Q: What is the target?

A: It is UPF0342 protein STRDD12_00007 from Streptococcus, possibly just one domain of it. The binder is a nanobody.

Q: The target sequence is MSVNVYDLANALERGLRQLPEYQAVKDAKAAIQADEAAQAILTEFLHLQEHFQQAMATGQMPTEADQSAMAAVSEKIEGNPLVKAYFDQQQRLGVYIQDIEGIIFKPLQELMQND

The starting nanobody is EVQLVESGGGLVQAGGSLRLSCAASGSIPSSYLMGWYRQAPGKQRVVVASIPNPYFRLYSNSVKGRFTISRDNAKNTVYLQMNSLKPEDTAVYYCWLEKKDGEQYWGQGTQVTVSS

Structure prediction before any mutation:
């Protein structure tokens, strides 16, 4: 009998939004948005990330000066509990998402195996 | 000095996934940049992804959104998760490490072949 895999995918999307890990990232982001110092640090990081990402897209590796700028903003992140918590929670959610991806791709991976 | 050993390459069909690992050993500096390059047959070695510090991840346009670079500092190991692979991704993948003074180290490479 047929299974509507799109309904299952939508149910999975709703379930992911209910994860404690998802809520933790959401709460951490809200805390940053309510704190001007934290918001300034995250904004600086995002601008640097975009700048270096654009350079990398054309094959340009970070220079010594670029690496120093990355280190400087990273110290600001480490020194701000709100921003640090956001990155820590984002990493934890990322691990959970990676696990889910593994489950979803398993049928395809098994078809590519010679066993 | 520093030795880099890649693993995880192989043959995979288009749309599939592979995870590359690169373990660094020897005299590991306190500050270094790591990344991945690849070299397709008859082409120059080009950058794929870089992880210059704990928060920044940089990708070439050709892999952005499909590849994820990560690093385990406790094991001095860098990973490249390659999803949605295309025949164009076929290449020898090299792990790369650069010290603050500019001295560079390269692994021996691992072959990734993506069949159509």

Where do they meet?

A: Mainly on the target's helices and a connecting loop, from Phe45 to Phe87, with the binder's CDR2 making most of the contacts. Numbering is sequential along each chain, not by an antibody scheme. Every structure and binding effect here is computed, not measured.

Q: What does L33F/Y55S/R57K/L58Q do to the starting design, our baseline?

A: Binder Leu33, in CDR1, touches target Pro62 and Gln67. In CDR2, Tyr55 rests on target Phe45, Ile77 and Phe87, Arg57 bonds through its backbone to target Gln49, and Leu58 meets target Phe52, Gln53, Met56 and Pro62. Predicted affinity is far lower, with no reliable pose. Losing hydrophobic packing may matter, but no single substitution can be blamed.

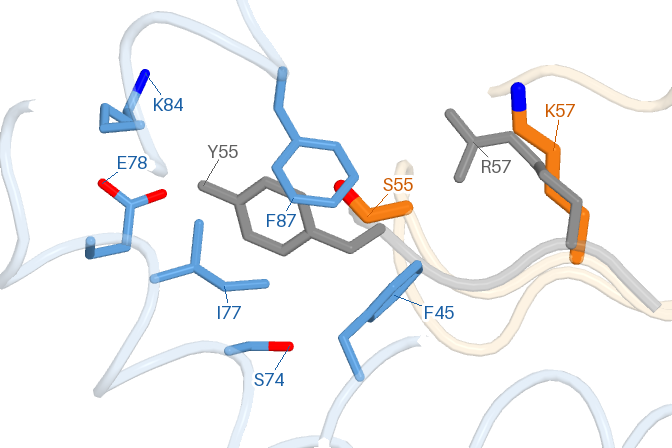
Y55S and R57K overlaid on the baseline pose near target Phe45, Ile77 and Phe87, with old side chains gray, new ones orange and target residues blue. Only one of the repeated predictions is pictured each time, with dashes for its possible hydrogen bonds; the description keeps to bonds found in a majority of the models.

Q: What about P54R?

A: Pro54, in CDR2, has no consistent target contact. The substitution is expected to enhance affinity and enters the baseline. Arginine forms salt bridges with target Glu78 and Asp88, which probably outweigh the nearby positive charge of target Lys84 and a lost hydrogen bond from binder Asn53 to target Met70.

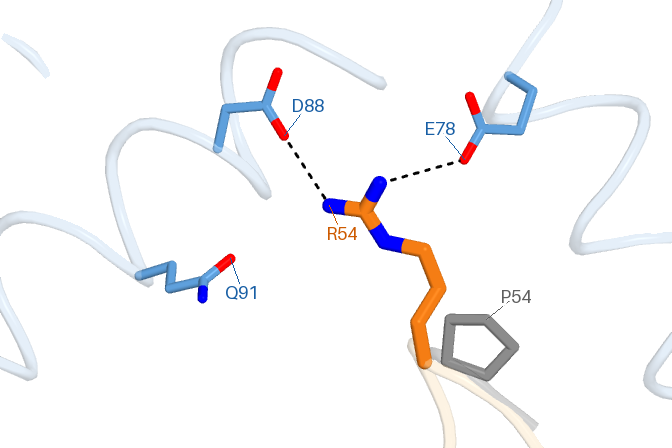
P54R with target Glu78, Asp88 and Gln91.

Q: And L58V?

A: Leu58 lies against target Phe52, Gln53, Met56 and Pro62. This variant is a poorer predicted binder and is dropped. Valine no longer reaches target Pro62, and binder Val47 loses target Gly59. It may give up reach while keeping bulk near the backbone.

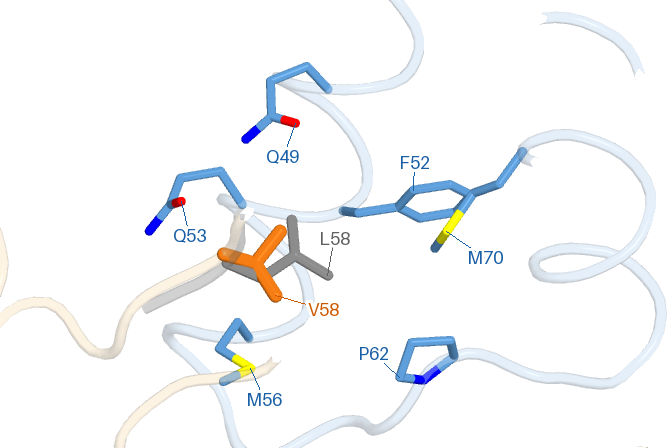
L58V with target Phe52, Gln53, Met56 and Pro62.

Q: How does F56Y fare?

A: Phe56, in CDR2, nestles among target Phe45, Leu48, Gln49, Phe52, Met70 and Val73. Tyrosine is expected to reduce affinity sharply, so phenylalanine stays. No dependable pose emerges; this largely nonpolar pocket may lack room or a partner for a hydroxyl.

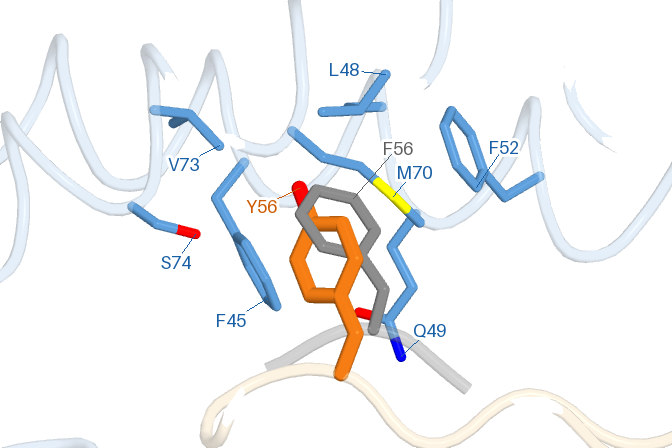
F56Y with target Phe45, Leu48, Phe52 and Val73.

Q: What happens with Y55I/F56S/R57L/Y59M?

A: Tyr55 and Phe56 supply CDR2's aromatic packing, while the backbones of Arg57 and Tyr59 bond to target Gln49 and Gln53. The set is expected to hurt badly and is discarded. Its placement is uncertain. Removing both packing rings is a plausible cause, though not isolated.

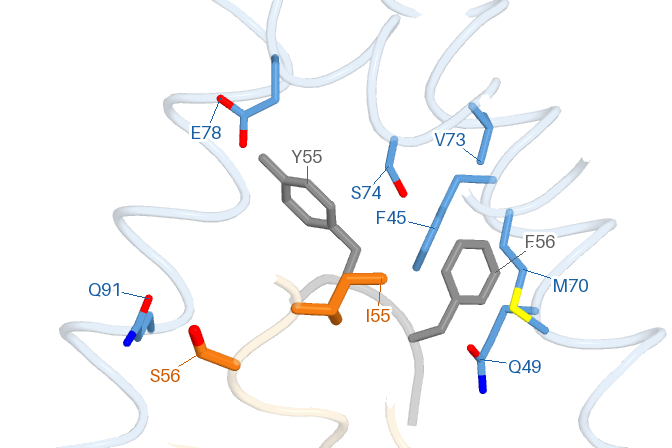
Y55I and F56S overlaid on the baseline pose near target Phe45, Met70 and Glu78.

Q: And S50T/P52N/L58E/Y59F?

A: In CDR2, Ser50 grazes target Met56 and Met61, Pro52 touches target Met70, Leu58 covers target Phe52 and Met56, and Tyr59 bonds to target Gln53. Predicted affinity is much lower, and the baseline stands. There is no trustworthy pose, but putting charged glutamate against nonpolar residues could be costly.

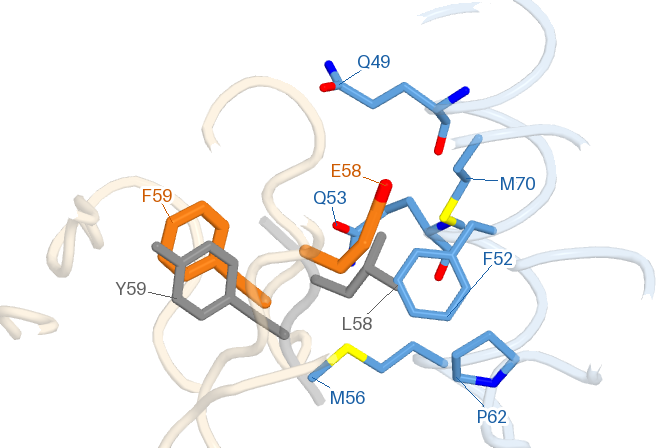
L58E and Y59F with target Phe52, Gln53 and Met56.

Q: What does F56L do?

A: It replaces the ring lying between target Phe45, Phe52 and Met70. The variant is a far poorer predicted binder and is set aside. With no convincing pose, one can only infer that the pocket prefers phenylalanine's shape as well as its hydrophobicity.

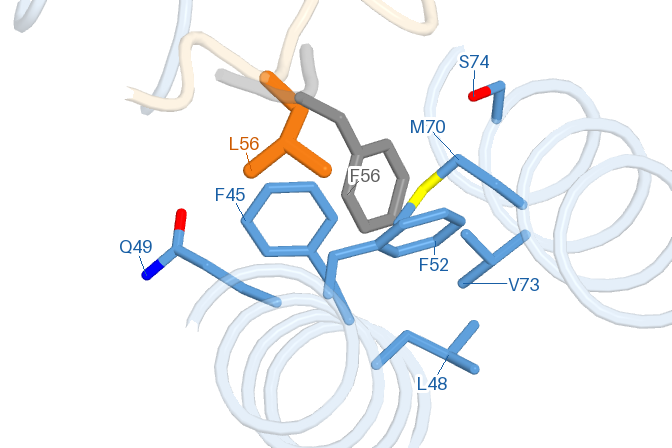
F56L with target Phe45, Phe52, Met70 and Val73.

Q: And L58G?

A: This removes the side chain touching target Phe52, Gln53, Met56 and Pro62. It is expected to help and is carried forward. Glycine makes little contact, but binder Ser50 now packs against target Met56, and binder Pro52 against target Phe52, although Arg54 loses its bridge to target Glu78. Less bulk or a freer backbone, neither offered by valine, may let the loop settle better.

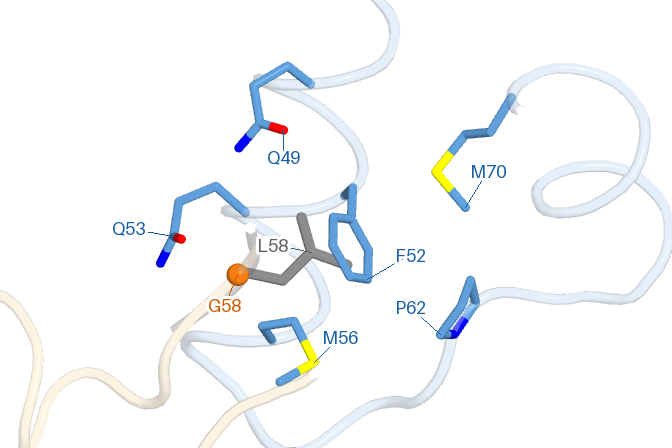
L58G with target Phe52, Gln53, Met56 and Pro62.

Q: What about S50T/R54M/R57E/K100I?

A: Ser50 touches target Met56, Arg54 bonds to target Asp88 and Gln91, Arg57's backbone holds target Gln49, and Lys100, in CDR3, has no lasting contact. Predicted affinity is lower, so none is kept. Thr50 gains packing and Glu57 keeps the backbone bond, but Met54 only brushes target Glu78. The missing salt bridge may contribute.

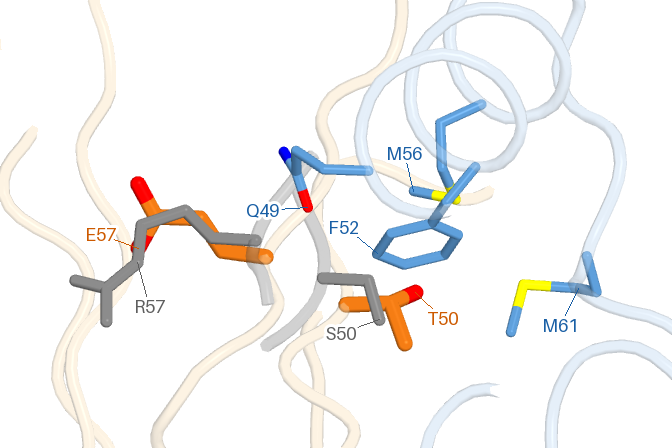
S50T and R57E with target Gln49, Phe52, Met56 and Met61.

Q: How about N53D/F56I/R57K/G58Y?

A: In CDR2, Asn53 hydrogen-bonds to target Ser74, Phe56 fills its pocket, Arg57 holds target Gln49, and Gly58 skims the surface. The combination is expected to reduce affinity and is dropped. Asp53 loses the hydrogen bond and Ile56 misses target Val73, though it stays in the pocket. Tyr58 adds packing, yet binder Val47 and Ser50 lose theirs, perhaps through crowding.

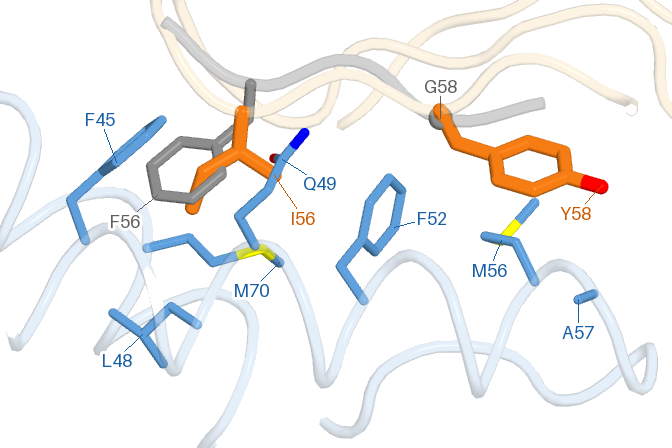
F56I and G58Y with target Phe45, Phe52, Met56 and Ala57.

Q: What does P52F do?

A: Binder Pro52 touches target Phe52 and Met70. Predicted affinity is about the same, so proline stays. The new ring meets target Gln67, Met70 and Ala71 but leaves target Phe52, apparently an even trade.

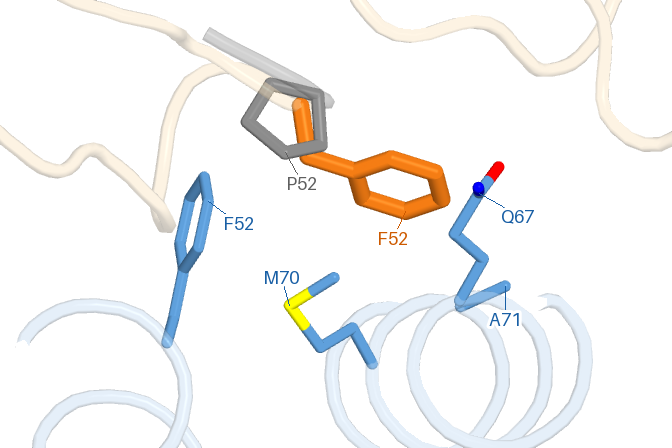
P52F with target Phe52, Gln67, Met70 and Ala71.

Q: And P52F/R57I/E98R/K99N?

A: Pro52 and Arg57 sit as before. In CDR3, Glu98 grazes target Gln67 and Lys99 has no regular partner. This is a better predicted binder and becomes the baseline. Arg98 hydrogen-bonds to target Gln67 and the backbones of target Pro62 and Thr63, and touches target Glu64. The backbones of binder Asn99 and Ser31 also bond to target Gln67, while Ile57's bonds to target Gln53, and Arg54 regains target Glu78. The CDR3 network plausibly contributes, but no substitution earns sole credit.

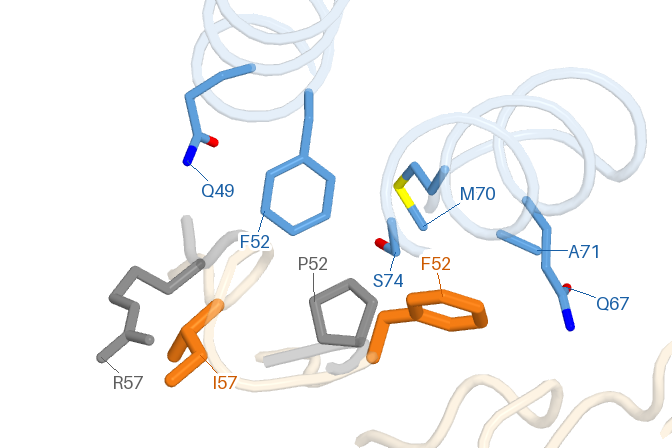
P52F and R57I with target Gln49, Gln67, Met70 and Ala71.

Q: What about Y55F?

A: Tyr55 rests on target Phe45, Ile77 and Phe87 and hydrogen-bonds to target Glu78. Little change in affinity is expected, and tyrosine remains. Phenylalanine loses that bond but keeps the packing, suggesting the ring matters more than the hydroxyl.

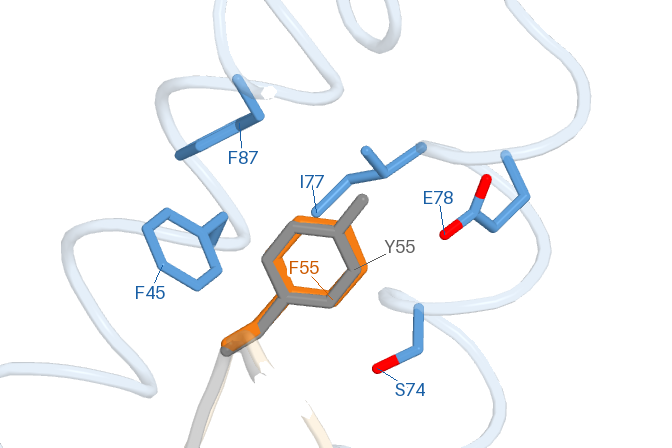
Y55F with target Phe45, Ile77, Glu78 and Phe87.

Q: And Y59F?

A: Tyr59 now only brushes target Met56 and Ala57. The variant is a comparable predicted binder and is not adopted. Phenylalanine sits just as lightly, so the hydroxyl probably adds little.

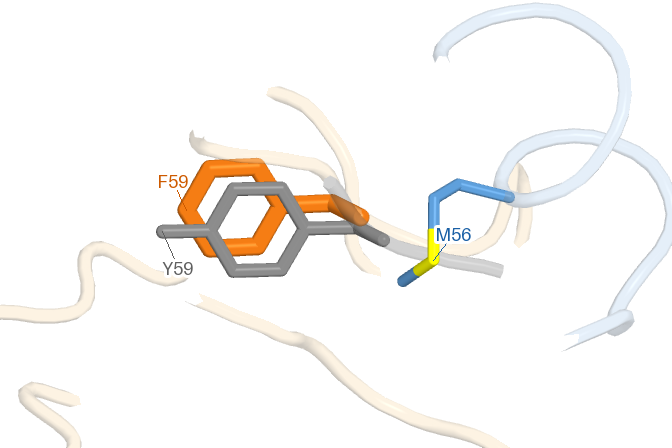
Y59F with target Met56.

Q: How does S50A fare?

A: Ser50 lies against target Met56 and Met61. The substitution is expected neither to help nor to hurt, and serine stays. Alanine keeps both contacts, which seem to need no polar group.

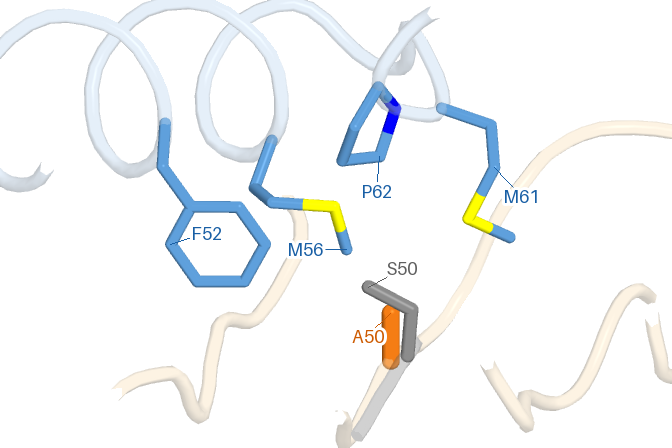
S50A with target Met56 and Met61.

Q: What does R98Q do?

A: Arg98 engages target Pro62, Thr63, Glu64 and Gln67. Predicted affinity is essentially unchanged, and arginine is retained. Glutamine loses target Thr63 and Glu64 but still bonds to the other two, so hydrogen bonding may matter more than charge.

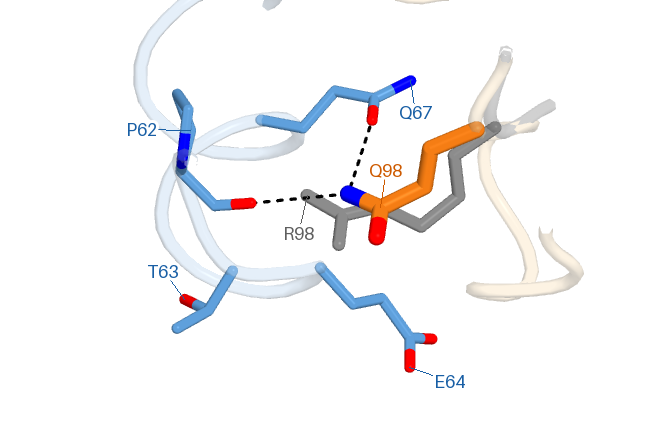
R98Q with target Pro62, Thr63, Glu64 and Gln67.

Q: Which design is best overall?

A: The one carrying P52F/P54R/R57I/L58G/E98R/K99N, a far better predicted binder than the start, with a confidently modelled interface.

Its sequence is EVQLVESGGGLVQAGGSLRLSCAASGSIPSSYLMGWYRQAPGKQRVVVASIFNRYFIGYSNSVKGRFTISRDNAKNTVYLQMNSLKPEDTAVYYCWLRNKDGEQYWGQGTQVTVSS

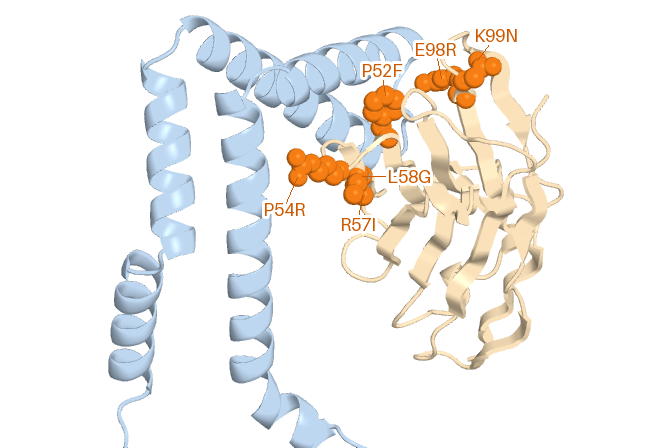
The final complex, with the target pale blue, the binder pale orange and substituted side chains as orange spheres.

Q: What does this target want from a binder?

A: The predictions favor an interface centered on CDR2: phenylalanine at binder position 56 for the pocket between target Phe45 and Phe52, an aromatic ring at 55, arginine at 54 facing target Glu78 and Asp88, and glycine at 58. In CDR3, they favor arginine or glutamine at 98, bonding to target Pro62 and Gln67. The hydroxyls at binder positions 50, 55 and 59 each appear optional. The predictions argue against tyrosine or leucine at 56, valine at 58, and replacing several of CDR2's packing residues at once.